# A nanobody against the endoribonuclease HigB

The surface of HigB covered by this nanobody centred on a helix that presented basic side chains at one end, a methionine and small alanines in the middle, and an aspartate at the other end. Aromatic residues flanked it on one side, and an acidic stretch leading into a hydrophobic loop lay on the other. All structures and binding outcomes described here were computed, and none was measured in an assay.

Target sequence: MIKSFRHKGLKRFYSSGSTAGIQVDHAKKLRMQLAALDTAISVEDMDIPGFRLHPLKGKDKGRWSIWVNGNWRMTFEFRDGNAYILDYEDYH

Starting nanobody sequence: QVQLAETGGGLVQPGGARTLSCAASESISIFQLMGWYRQAPGKPRELVAEITSFGVTYYGDSLKGRFTISRDNAANTVNLQMNNLAPEDTALYYCNALRILRRQLYQYWGQGTQVTVSS

Here is the predicted structure of the unmutated complex.
């Protein structure tokens, strides 16, 4: 289950469907990714074609990344069947 | 093979209301995301509403709060309540379902039900 967010626009999108804080053309993929993450039992359940699941390194060690579109990523911590501290980031 | 069947379409007067229903051949609990899309002639298919297995809802930007999506687990349906219908709501309305199984993502579509708003 999704338990917490860092990104307020992504939280608003998840909670109310408002696209005000996200890229509108990402909305379809974000809905699919949030639905997948909400039902995942382990992080490996997110290893879906097109999501490009990988662990982050350095100061973000312990976080995971999935690809949204272009340079955009959704990042999160995953433990005990739950996703924490979801972020939505432009990786230039 | 999962099958989706839409009901509730038809002719309605401007300002009227209509409820669309989507029945699935499998329990709707197997889908992470279910919802409604529409396509008017000469336009791309657009999101109307979606609902997750946890009750999170998404709506298309053009609906102005007139539509409500819900799950009915007892009836095994996903329903779209449409209020204050206008001619621009005339479209073929499709049920869609998303299933994630064994790290694969599957989408299913219904045949569509026509909603026509005219005097």

Numbering runs sequentially along each chain, without an antibody scheme. In the starting model, the binder's framework residues Tyr37 and Leu47 and its CDR2 residue Glu50 gathered around target Arg31. CDR1 lay across the central helix, CDR2 reached target Phe13, Tyr14 and Asp38, and CDR3 ran from target Met32 to Pro49.

A script chose the replacements, all of them in the binder. Each trial was built on and compared with the best design so far, called the reference.

## The helix end and the acidic stretch

With Ser53Ile/Phe54Arg/Asn96Asp, the first trial, the binder was predicted to bind HigB more tightly. In CDR2, Phe54 had rested against target Met1, Asp38 and Thr39. Arg54 kept the first two contacts and added a hydrogen bond to the Asp38 backbone. Ile53 only grazed target Thr39, as the serine had, while Asp96 in CDR3 lost a faint contact with target Lys28. Binder Leu105 also gained packing on target Ile48. A positive side chain beside an aspartate made chemical sense, but the gain could not be assigned to any one replacement. All three went into the reference.

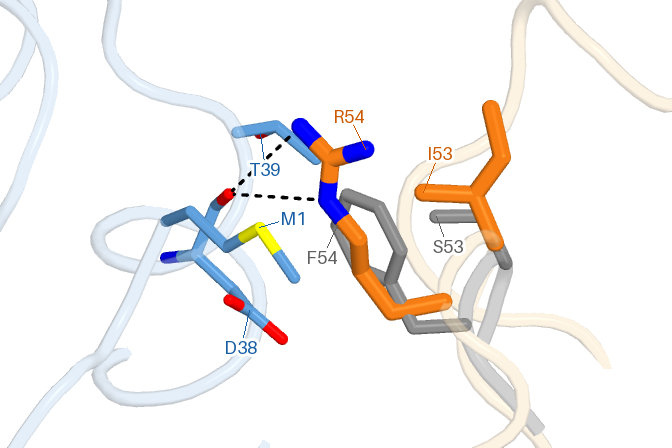
Phe54Arg and Ser53Ile near target Met1, Asp38 and Thr39, with old side chains in gray, new ones in orange and target residues in blue. In every panel, a dashed line is a polar contact in that particular model; the discussion ignores those that don't recur across predictions.

Arg103Pro, in CDR3, came out as no predicted change from the reference. The arginine had hydrogen-bonded to the backbone of target Glu44 and packed against Glu44 and Asp47, whereas proline merely brushed Asp47 and Pro49. Binder Gln104 lost target Pro49, but binder Arg102 picked up target Asp45 and Asp47, so a neighbouring arginine may have compensated. The reference kept Arg103.

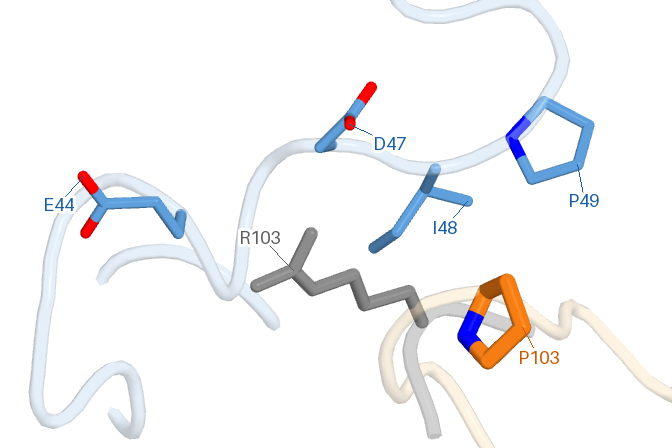
Arg103Pro beside target Glu44, Asp47, Ile48 and Pro49.

## The aromatic flank and the middle of the helix

Next came Val56Ala in CDR2, and the predicted call was reduced binding. Valine had packed against target Tyr14, which alanine could hardly reach. Removing two methyl groups probably cost a useful hydrophobic contact with the ring, and Val56 stayed.

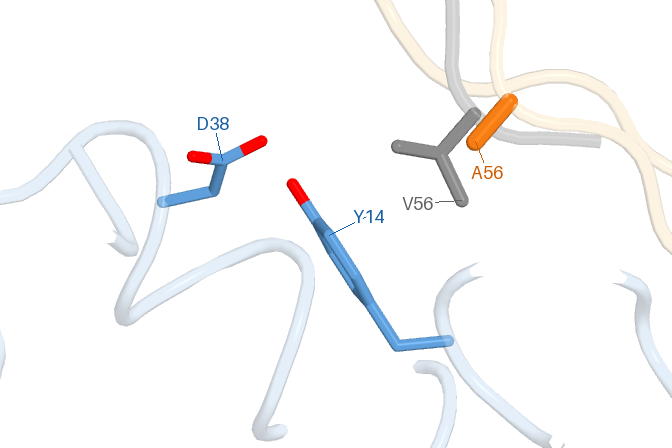
Val56Ala with target Tyr14 and Asp38.

With Leu98Val, in CDR3, the binder was predicted to bind about as tightly as before. The shorter side chain all but lost its contact with target Met32, and binder Leu105 came away from target Ile48 and Phe51. These contacts apparently counted for little here, and the reference was unchanged.

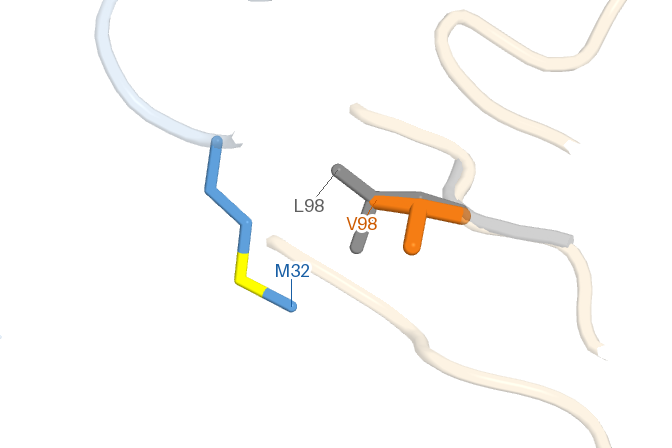
Leu98Val next to target Met32.

Thr52Leu, in CDR2, was a large predicted regression. Threonine had made no steady contact with the target, and leucine gained only glancing ones with Tyr14 and Ala35, while binder Leu33 lost its packing on target Arg31. The likeliest reading was that the larger side chain crowded its neighbours against the helix. A residue without contacts of its own need not have room to grow, and Thr52 was retained.

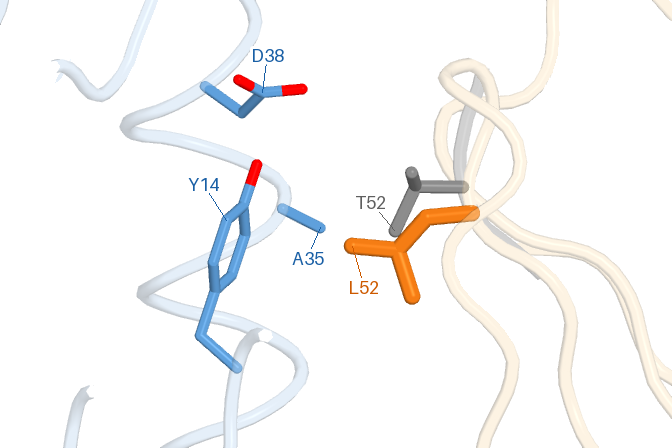
Thr52Leu among target Tyr14, Ala35 and Asp38.

For Leu98Thr, the prediction was no real effect on binding. Like valine, threonine scarcely reached target Met32, and binder Leu105 again lost target Ile48. Position 98 thus seemed to tolerate a smaller side chain, even a polar one. The leucine stayed.

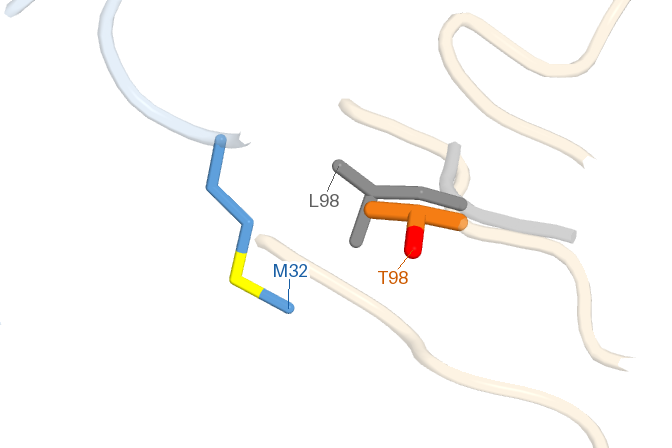
Leu98Thr next to target Met32.

With Val56Tyr/Ile100Trp, the binder was predicted to bind less tightly. Both residues touched more of the target: Tyr56 added Ser15 to Tyr14, and Trp100 in CDR3 added Met32 to Ala36 and Ile48. Binder Gln32 also gained a hydrogen bond to target Thr39. At target Arg31, however, binder Glu50 gained packing while Tyr37 lost its hydrogen bond and Leu47 its contact. The added bulk may have eased the framework away from the helix, though either ring could have been responsible. Neither was kept.

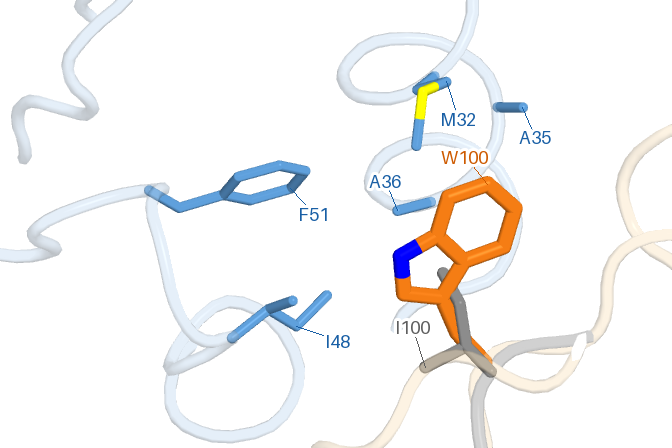
Ile100Trp with target Met32, Ala35, Ala36, Ile48 and Phe51.

## The charged contacts

Glu50Asn/Arg54Lys was predicted to fall far below the reference. Glu50 had formed a salt bridge with target Arg31, and the neutral asparagine could only lie against it. Binder Tyr37 lost its hydrogen bond to the same arginine, and CDR3 lost contacts with target Ile48 and Pro49. Lys54 gave up target Met1 and the backbone hydrogen bond but formed a salt bridge with Asp38. Leaving Arg31 without its polar partners was a plausible cause, although this trial did not separate the two replacements. Both were dropped.

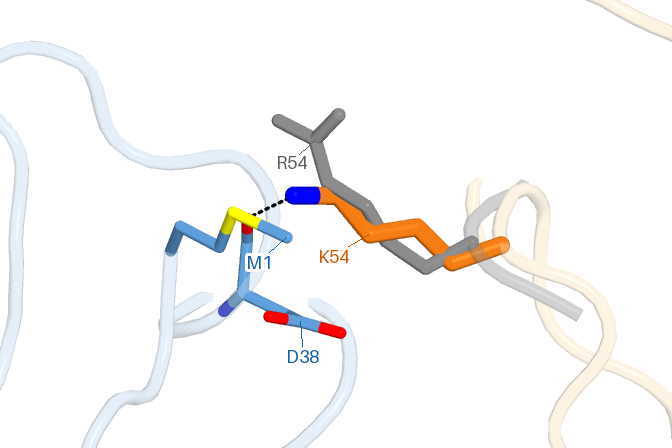
Arg54Lys beside target Met1 and Asp38.

The predicted call on Arg54Lys/Thr57Phe/Leu98Ile was that binding hardly changed. Lys54 kept only its packing on target Asp38. Phe57 skimmed target Ser16 and Gly17, as threonine had, and Ile98 preserved the contact with target Met32. The reference stood, but the tolerance of lysine here pointed to Glu50Asn as the likelier culprit in the previous trial.

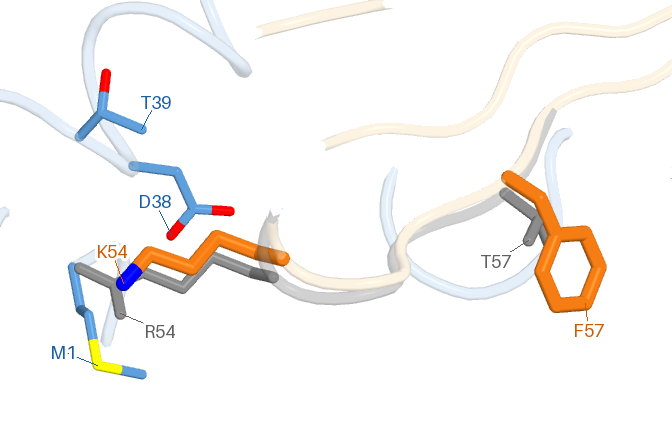
Arg54Lys and Thr57Phe, with target Met1, Asp38 and Thr39.

With Arg103Lys, the binder was expected to bind just as tightly. Lysine retained the positive charge and the packing on target Glu44 and Asp47, but not the hydrogen bond to the Glu44 backbone. As with proline, losing that bond had little apparent cost. Arg103 remained.

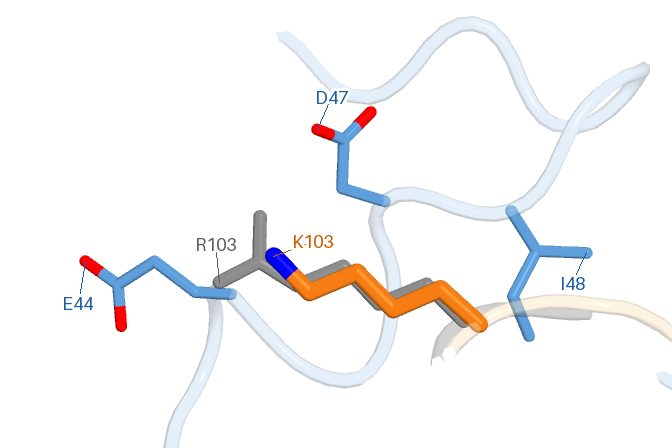
Arg103Lys beside target Glu44, Asp47 and Ile48.

## CDR2 from Phe13 to Asp38

Tyr58Phe was a predicted improvement on the reference. Both rings packed against target Phe13 and Arg31, so the contacts did not explain the gain. The only chemical difference was the hydroxyl, which may have been partly buried without a good hydrogen-bonding partner. Phe58 was carried forward.

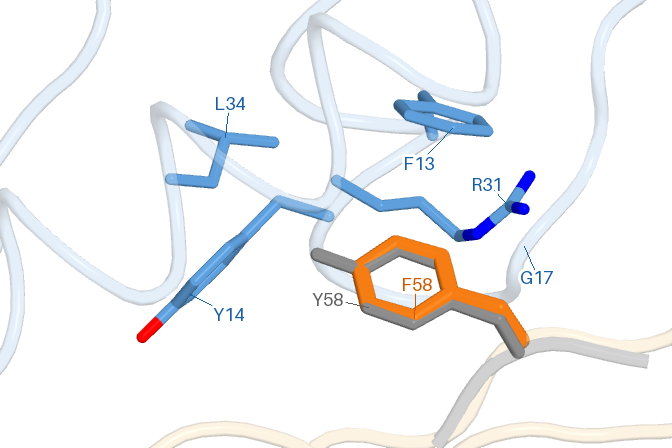
Tyr58Phe with target Phe13, Tyr14, Gly17, Arg31 and Leu34.

For Arg54Gly/Phe58Tyr, the prediction was sharply reduced binding. In the current reference, Arg54 packed on target Met1 and Asp38 and formed a salt bridge with the latter, whereas glycine made no steady contact. Tyr58 kept the same partners as phenylalanine, while binder Gln32 lost target Ala35 and binder Arg103 lost target Asp47. Restoring the hydroxyl presumably gave back the preceding gain, and the size of the drop suggested a further cost from emptying position 54. The reference was retained.

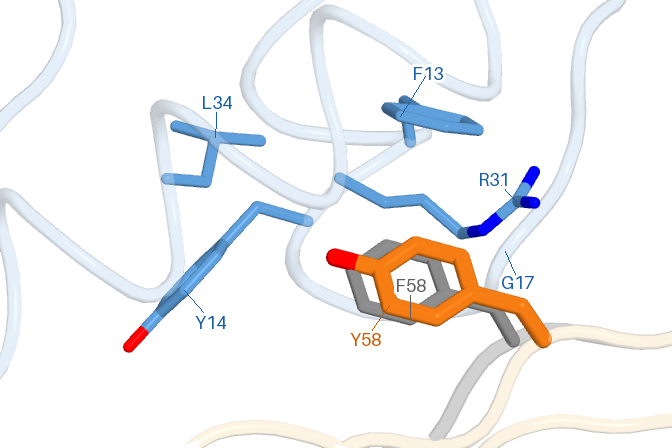
Phe58Tyr with target Phe13, Tyr14, Gly17, Arg31 and Leu34.

## CDR3 between Met32 and Pro49

With Arg54Lys/Leu105Met, predicted binding was about the same. Lys54 again packed on target Asp38, without the arginine's salt bridge or its contact with Met1. The flexible Met105 kept leucine's contacts with target Ile48 and Phe51 and extended to Met32. Either both replacements were neutral or their effects cancelled, and neither was adopted.

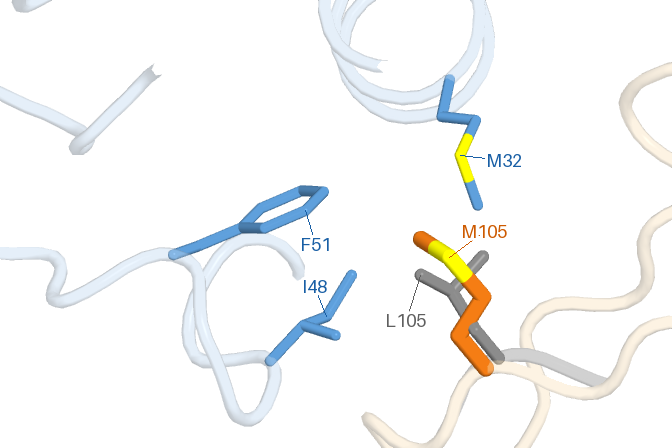
Leu105Met with target Met32, Ile48 and Phe51.

Ile100Leu/Leu105Ile came out ahead of the reference in predicted binding. Position 100 kept target Ala36 and traded Ile48 for Met32, while position 105 kept Ile48 and traded Phe51 for Pro49. Binder Leu33 gained target Met32 and Ala35, and binder Thr52 settled onto Ala35, although the Arg54 salt bridge and a few peripheral contacts were lost. Since the replacements changed branching without adding volume, a better fit along the helix seemed the likely explanation. The pair entered the reference together.

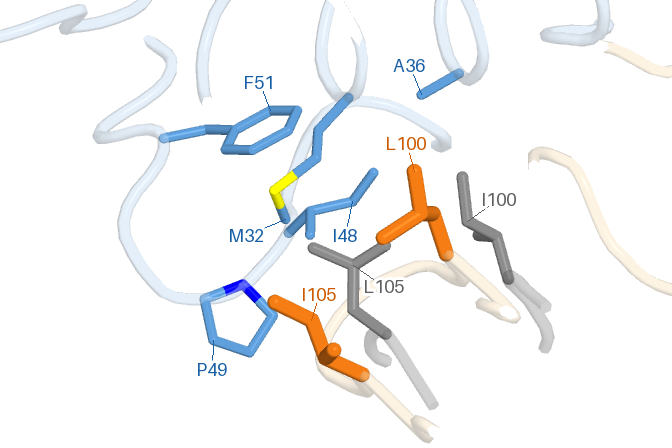
Leu105Ile and Ile100Leu with target Met32, Ala36, Ile48, Pro49 and Phe51.

## CDR1 on the central helix

Gln32Trp/Arg103Met was predicted to reduce binding greatly. Binder Gln32 had packed on target Ala35, but tryptophan lay on Ala36 and Ile48, and binder Leu100 moved from target Met32 and Ala36 to Ile48. Met103 packed on target Asp47 and Ile48, without the salt bridge and backbone hydrogen bond that Arg103 now made to Asp47. Earlier tolerance at position 103 suggested that the tryptophan had done the harm by displacing Leu100, but the lost polar contacts could also have mattered. Neither replacement was kept.

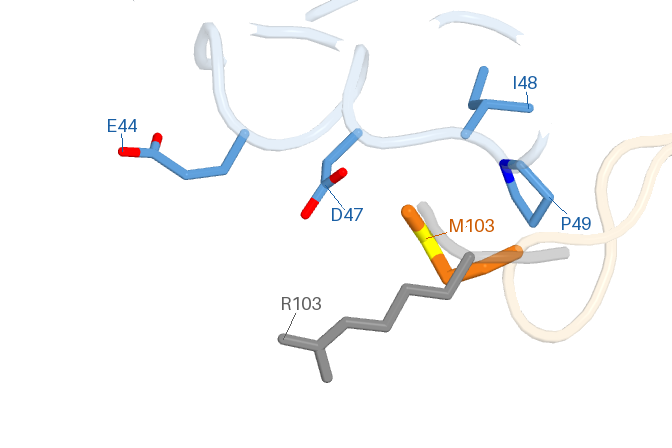
Arg103Met beside target Glu44, Asp47, Ile48 and Pro49.

With Leu33Val/Thr52Ser/Arg54Asp, the binder was predicted to bind far less tightly. No reliable pose emerged, so the new contacts could not be read. In the reference, Leu33 spanned target Arg31, Met32 and Ala35, Thr52 touched Ala35, and Arg54 engaged Met1 and Asp38. Shrinking two packing residues and bringing a negative charge near Asp38 could each have contributed. The design was set aside.

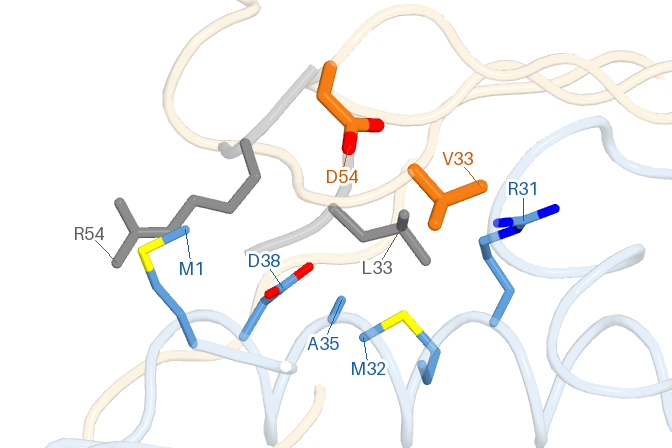
Leu33Val and Arg54Asp, with target Met1, Arg31, Met32, Ala35 and Asp38.

Gln32Asn/Leu33Asp/Leu98Ile registered as a steep predicted regression. Asn32 and Asp33 made only marginal contact with the helix, although Ile98 packed on target Met32. The binder shifted, losing the contacts of its Leu47, Thr52 and Ile53 with target Arg31, Ala35 and Thr39, respectively. New contacts with target Gly17, Asp38 and Glu44 evidently did not compensate. Suspicion fell on the charge introduced at position 33, and the reference stayed.

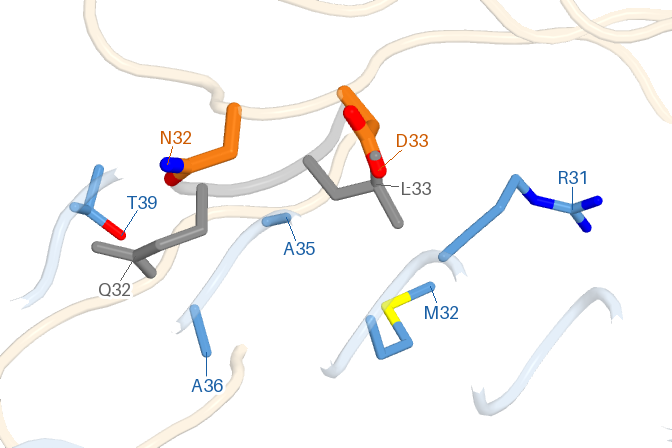
Leu33Asp and Gln32Asn with target Arg31, Met32, Ala35, Ala36 and Thr39.

For Leu33Asp alone, the predicted call was a large loss of binding. Aspartate formed a salt bridge with target Arg31 but gave up Met32 and Ala35. The binder shifted again, and the same three contacts disappeared. This replacement was therefore sufficient for a severe drop, probably because an extra ion pair could not replace hydrophobic packing at the centre of the interface. Leu33 was kept.

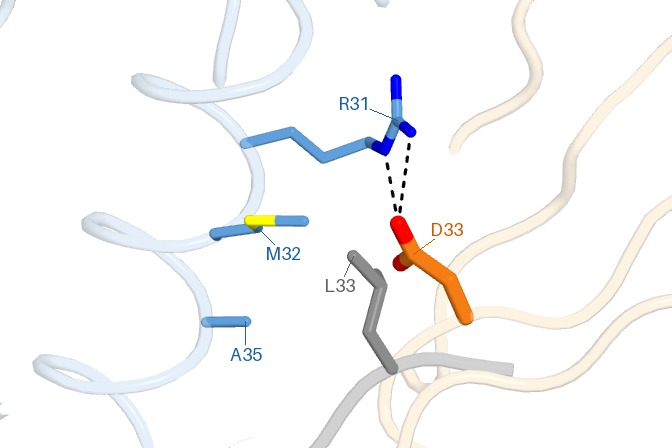
Leu33Asp against target Arg31, Met32 and Ala35.

## What the HigB surface favored

The best design was the reference reached in trial 14, carrying Ser53Ile/Phe54Arg/Asn96Asp/Tyr58Phe/Ile100Leu/Leu105Ile. It was predicted to bind far better than the start, with a confidently modelled interface.

Final nanobody sequence: QVQLAETGGGLVQPGGARTLSCAASESISIFQLMGWYRQAPGKPRELVAEITIRGVTFYGDSLKGRFTISRDNAANTVNLQMNNLAPEDTALYYCDALRLLRRQIYQYWGQGTQVTVSS

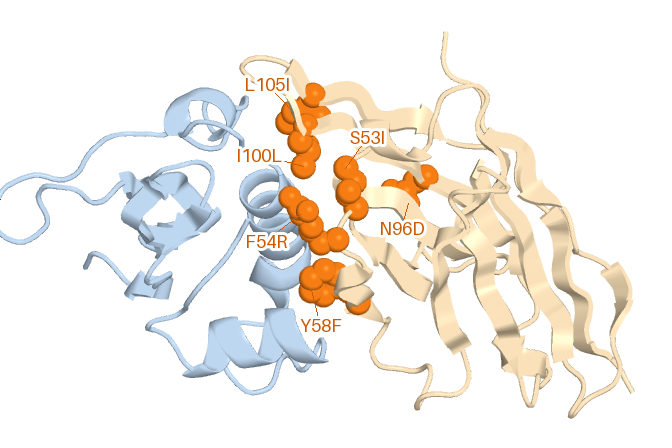
The whole final complex, with HigB in pale blue, the nanobody in pale orange and side chains that differ from the start as orange spheres.

The predictions favored a close hydrophobic fit on the central helix, with complementary charges on either side. Binder Leu33 covered target Arg31, Met32 and Ala35, with the compact Thr52 also on Ala35. Target Arg31 was best served by an acidic Glu50, supported by Tyr37 and Leu47. Near target Asp38, position 54 suited a long basic residue, with lysine apparently able to stand in for arginine.

On the flanks, the models preferred valine to alanine at binder position 56, against target Tyr14, and phenylalanine to tyrosine at 58, against target Phe13 and Arg31. In CDR3 they favored Leu100 and Ile105 as a pair, covering target Met32, Ala36, Ile48 and Pro49. Binder positions 98 and 103 were more permissive, at least on the earlier reference.

The clearest things to avoid were aspartate at binder position 33 and the bulk of leucine at 52. Combined trials also argued, less directly, against neutralizing Glu50, placing glycine or aspartate at 54, and introducing large aromatics at 32, 56 or 100. Additional contacts did not improve predicted binding when they came at the expense of the fit around target Arg31, Met32 and Ala35.